Student: How does a small helical binder grip a surface where greasy side chains lie among charged ones? It has to cover the first without leaving the second stranded away from water. The target is a bacterial carboxymuconolactone decarboxylase-like domain-containing protein, and the design is a 64-residue minibinder.

Target sequence: MTWIKSLSRGNAAGRLKALYEKNQRPNGTIANIFSAHSLRPHTLEGHTALYRAVLGHTGNVLALWYLEAVGLYVSVLNQCTYCIDHHAYAGGLAYAGKPEAWLAIADALMGDRLEEVFDGKELALLGYVRALTLAPAALTVESIETLRAAGASDGEILEVNQVTGYFAYANRVVLGLGVTLDGETR

Starting design: QKPVEDLTPAEREERWRALLRAFLEAMAQPFDVSADPGGSPEALADADREVDRVRQALAELERR

Co-folded model of the target and the binder:
Amino acid sequence: MTWIKSLSRGNAAGRLKALYEKNQRPNGTIANIFSAHSLRPHTLEGHTALYRAVLGHTGNVLALWYLEAVGLYVSVLNQCTYCIDHHAYAGGLAYAGKPEAWLAIADALMGDRLEEVFDGKELALLGYVRALTLAPAALTVESIETLRAAGASDGEILEVNQVTGYFAYANRVVLGLGVTLDGETR
Amino acid sequence: QKPVEDLTPAEREERWRALLRAFLEAMAQPFDVSADPGGSPEALADADREVDRVRQALAELERR
């Protein structure tokens, strides 16, 4: 459900139908954040291209569970419940350890208690995520130097930068268009 | 419990955080069952219903 008109899978034709088929969930449904683009299918195409590049792409060096944790944290900072729901779940699927360890990580992210579960490079990168989400104009070259001193490569910094920017975009699609979980199943 | 329309911004944020914690607790059950190959279909269905209940409460809180 959204505040603006959207086209269901059954009413999709042409380019929209092709994009829905390409981006359907394993259960054959379309996530509401994607159908929110339906009146301008070219924006869905751009959205999903960026999504695939920043999270699950094999060219990324950082672990998928950690990139999902970055996205979850951005979504908490922006208070985007839709994205919190999706990416708390996705992070749990990507996390190879015990489920209670992931739940402790997610709880710490939701409470902004990063030091309970992160240290070193991973904590430093999340501090950068916070600053980039809440006050991007305040970042300086020293922000990058701090990450390097914590052991992050420039490629890893770029990966975190791109995930943060993607989730800021996704959170705005959701919050700005009133996208809800209504009618979504796992 | 106070109706959502009567909440101050601070009370709304407090309830939102409480619902997020409830969401995490509800989500734990599907992960545990999925990690056990012999998991019960009834346990998975119960976990899904619990997640849906929390999702509905969050949706009510966020209605604008």

Tutor: The binder lays its first helix along target residues such as I84, Y89 and M110, while its second meets the target's T81, D85 and L181. Nothing here is measured in a lab: structures and effects alike are computed. Each mutant is compared with the working design, meaning the best so far.

Student: What does D32R do in the binder's first helix?

Tutor: Predicted affinity rises. The aspartate sits near the target's E100, negative against negative, whereas arginine forms a salt bridge with it. Turning repulsion into attraction probably explains the gain, and binder F31 also picks up contact with target L93. D32R joins the working design.

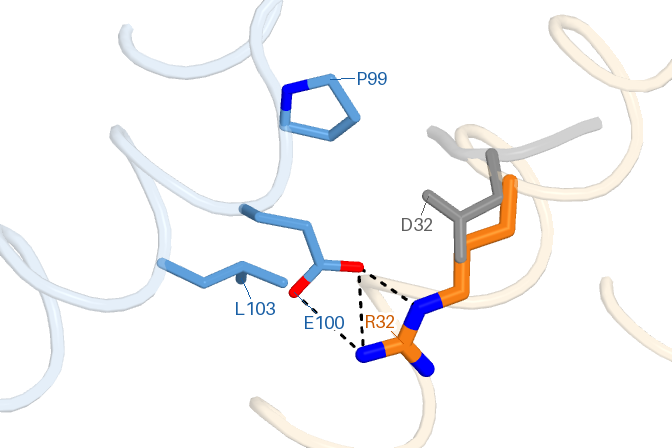
D32R beside target P99, E100 and L103, with the old side chain gray, the new one orange and target residues blue. The close-ups each come from a single predicted structure, whose polar contacts are dashed; the text follows the consensus of the predictions, so the two can differ.

Student: And R55M, in the second helix?

Tutor: It is predicted to destabilize the complex. Arginine forms salt bridges with target D85 and E184 and a hydrogen bond to the E184 backbone. Methionine still rests against target D85 and L181 but makes none of those polar links. They seem to outweigh arginine's closeness to the target's positive R25 and R186, so R55 stays.

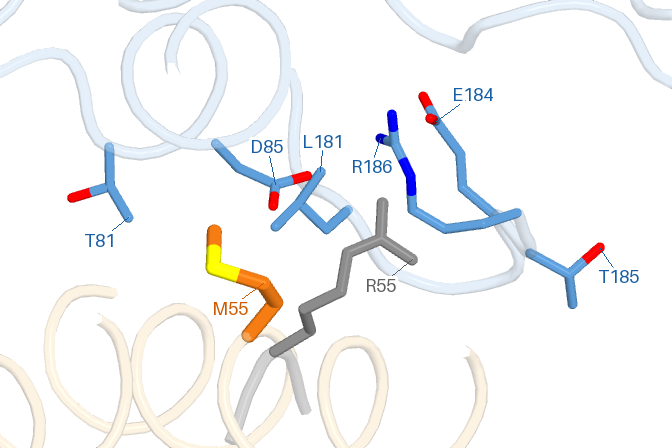
R55M with target D85, L181, E184 and R186.

Student: How does L58S fare in the same helix?

Tutor: It underperforms badly in silico. Leucine lies against target T81, and with serine the binder has no reliable placement, so there are no new contacts to read. A small polar side chain may give up both nonpolar packing and helix stability.

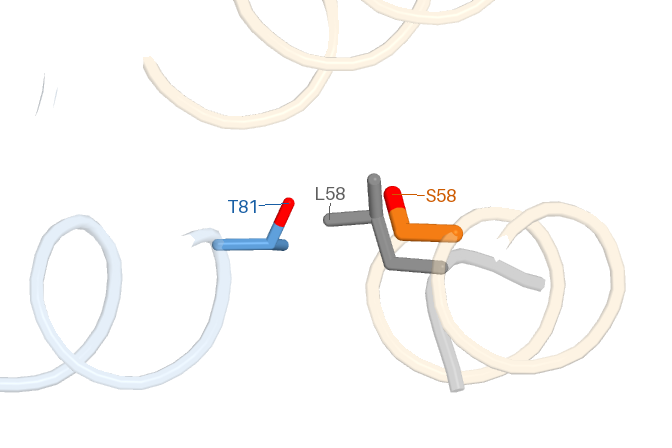
L58S next to target T81.

Student: What about L20M, in the first helix?

Tutor: Predicted affinity is about the same. Both side chains touch target I84. Methionine also reaches target M110, but binder M27 loses contact with target Y89, perhaps an even trade. The working design keeps leucine.

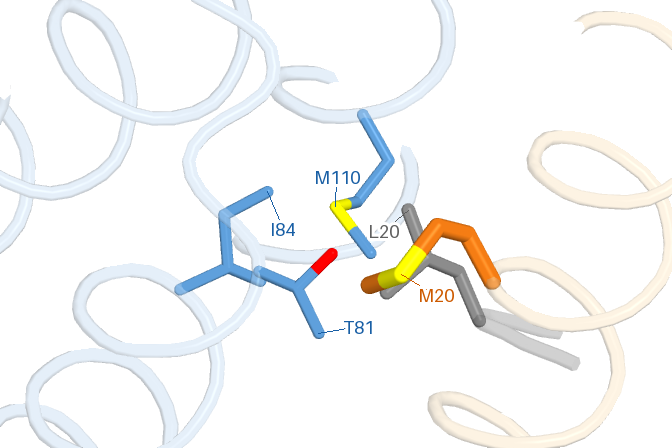
L20M with target T81, I84 and M110.

Student: Two turns along, what happens with M27V?

Tutor: The calculation disfavors it. Methionine spans target A88 and Y89, while valine touches only Y89. New contacts from binder R17 and L20 to target M110 do not compensate. Valine may be too short, and its branching near the backbone tends to suit helices poorly.

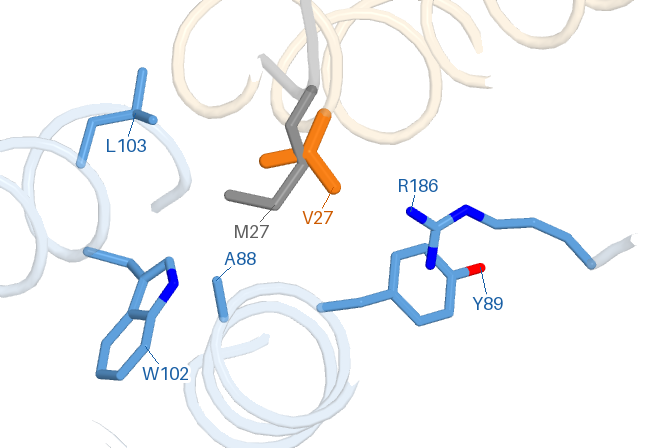
M27V with target A88, Y89, W102 and L103.

Student: And M27Q at that position?

Tutor: It performs about as well as the working design in silico. Glutamine keeps methionine's contacts with target A88 and Y89, adding hydrogen bonds to the Y89 backbone and to target R186. Those bonds may only repay the cost of taking an amide out of water. M27 stays.

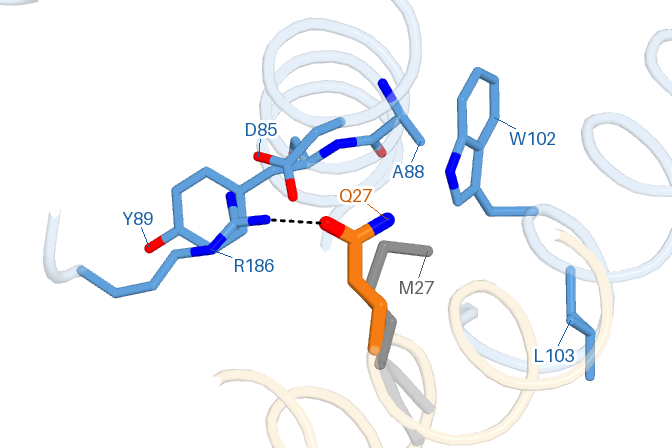
M27Q with target A88, Y89 and R186.

Student: What does E62H do, near the end of the second helix?

Tutor: Predicted affinity falls. Glutamate and histidine both touch target T81 and hydrogen-bond to it, so the contacts do not explain the drop.

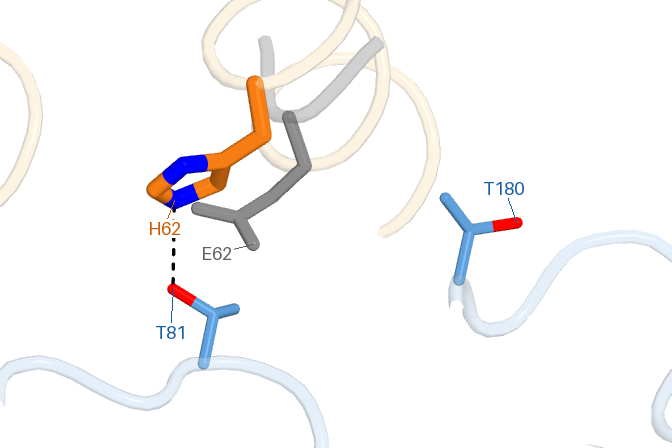
E62H beside target T81 and T180.

Student: How about L24Q, in the first helix?

Tutor: That is predicted to destabilize the complex severely. Leucine nestles among target L103, A106, D107 and M110, and the glutamine mutant yields no trustworthy bound arrangement. The patch is largely nonpolar, so an amide would probably shed water there without finding enough hydrogen-bond partners.

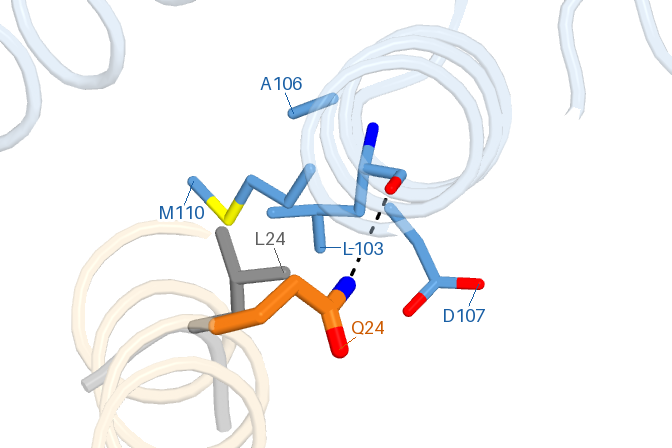
L24Q among target L103, A106, D107 and M110.

Student: What comes of A59V, in the second helix?

Tutor: This mutant outperforms the working design in silico. Both residues touch target L181, and valine's two extra carbons plausibly fill the space better. The gain comes even though binder R55 loses its salt bridge to target E184 in this model, along with its unfavorable closeness to target R25. A59V is carried forward with D32R.

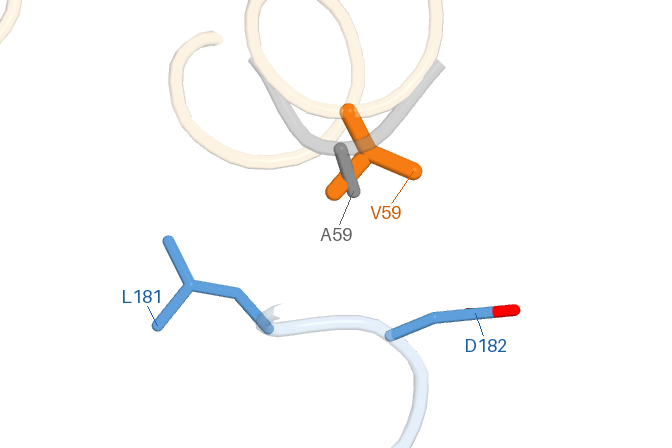
A59V beside target L181 and D182.

Student: And E5A, in the binder's opening loop?

Tutor: The calculation is essentially indifferent. Neither side chain makes lasting contact with the target, which probably explains why. E5 is retained.

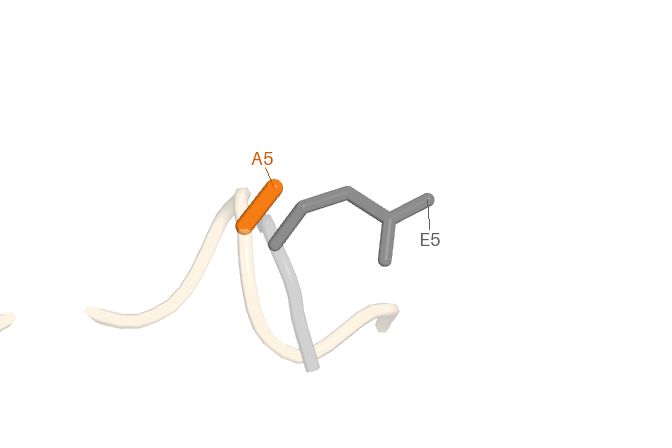
E5A, with no target residue close enough to be drawn.

Student: What is the effect of R21Y, in the first helix?

Tutor: It underperforms in silico. Arginine only grazes target D107, while tyrosine lies against both D107 and M110, so more contact need not help. Losing a positive charge near that aspartate may cost more than the ring contributes.

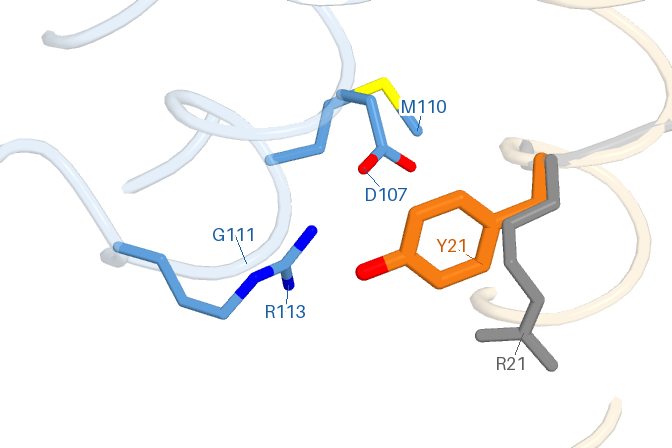
R21Y with target D107, M110, G111 and R113.

Student: Back at binder position 62, what does E62K do?

Tutor: Predicted affinity falls sharply. Glutamate hydrogen-bonds to target T81, but the lysine mutant cannot be placed with confidence. Lysine reverses the charge and cannot accept a hydrogen bond, and either could matter.

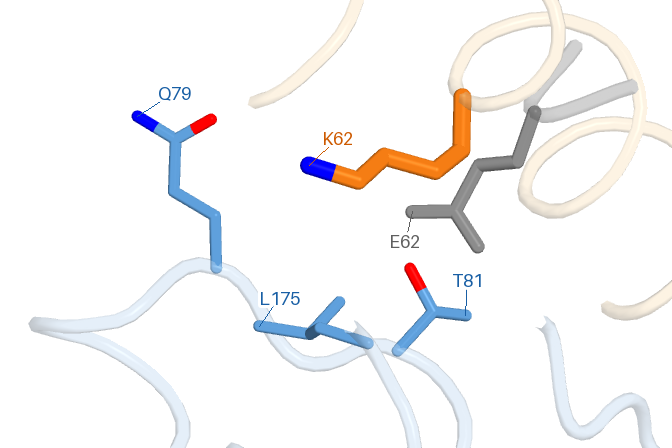
E62K with target Q79, T81 and L175.

Student: And E62F?

Tutor: It is strongly disfavored by the calculation, again with no dependable bound structure. A phenyl ring cannot reproduce the hydrogen bond to target T81. Since histidine keeps that bond and still does worse, glutamate's charge or shape probably matters too. E62 stays.

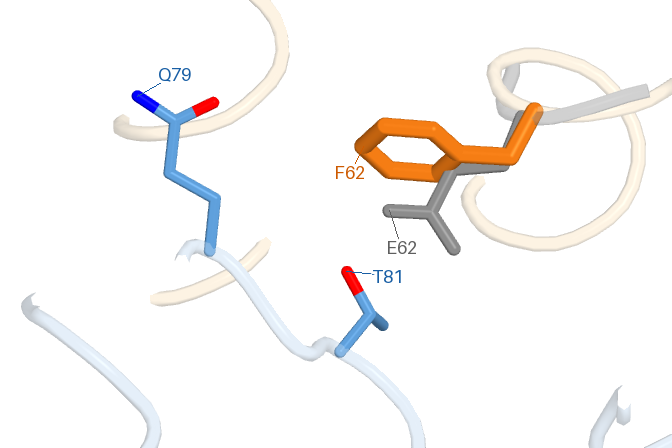
E62F beside target Q79 and T81.

Student: What happens with F23L, in the first helix?

Tutor: It is predicted to stabilize the complex. Leucine touches target D85, as phenylalanine does. Around it, binder M27 gains contact with D85 and binder R55 with target L181, while binder A28 leaves target L103. A smaller side chain may let the helices settle differently, though the contacts give no clear cause. F23L enters the working design.

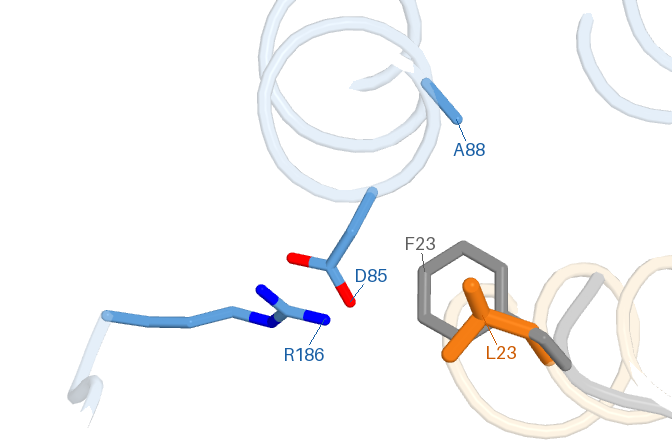
F23L with target D85, A88 and R186.

Student: How does S34M do, farther along that helix?

Tutor: The calculation favors it. Serine has no consistent partner on the target, whereas methionine reaches the target's Y89 and L93. Its long, flexible side chain likely extends the nonpolar surface buried beside binder F31. S34M is kept.

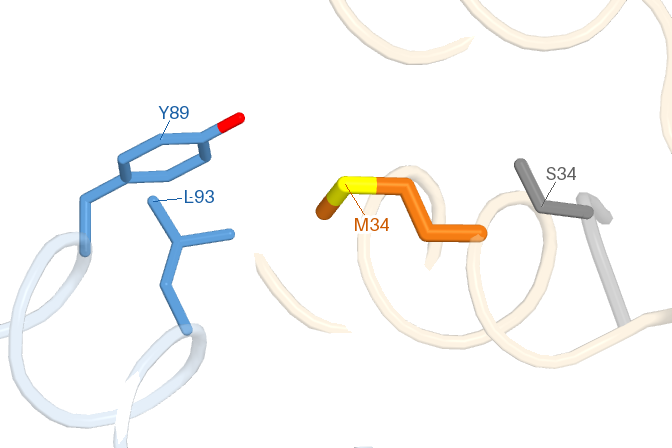
S34M beside target Y89 and L93.

Student: With that in place, what about M27Y?

Tutor: Predicted affinity hardly moves. Tyrosine keeps contact with target Y89, gives up A88 and hydrogen-bonds to target D85 and R186. Taken with glutamine and valine, this suggests that reach matters more here than polarity. Methionine remains.

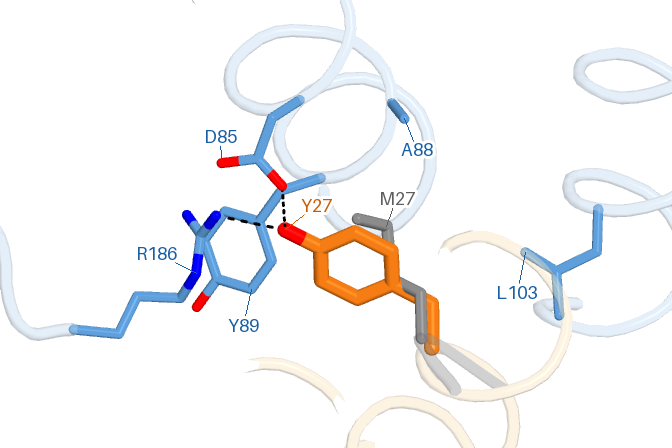
M27Y with target D85, A88, Y89 and R186.

Student: Which design comes out best overall?

Tutor: The one combining F23L, D32R, S34M and A59V. It far outperforms the starting design in silico, and its interface is predicted with confidence.

Final design: QKPVEDLTPAEREERWRALLRALLEAMAQPFRVMADPGGSPEALADADREVDRVRQALVELERR

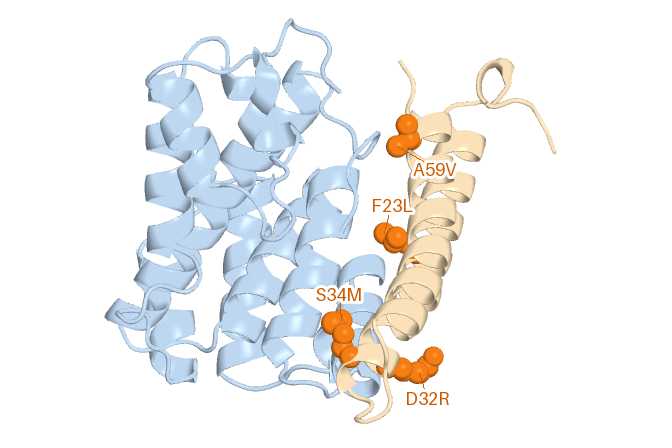
The whole final complex, with the target pale blue, the binder pale orange and side chains that differ from the start as orange spheres.

Student: So what does this target want from a binder?

Tutor: The predictions favor nonpolar packing flanked by well-matched charges. On the binder's first helix, L24 covers the target patch around L103, A106 and M110, while F31 and M34 meet target Y89. Leucine is preferred to phenylalanine at 23, and position 27 accepts long side chains of varied polarity. Binder W16 and L20 cover target I84, although no mutant tests W16 or F31. Arginines at 21 and 32 pair with target D107 and E100 in the final model.

On the second helix, the calculation favors arginine at 55 for target D85 and E184, leucine at 58 and glutamate at 62 for target T81, and valine at 59 for target L181. It argues against polar replacements for the binder's leucines at 24 and 58, a short branched residue at 27, an acid at 32, and giving up the charged side chains at 21, 55 and 62.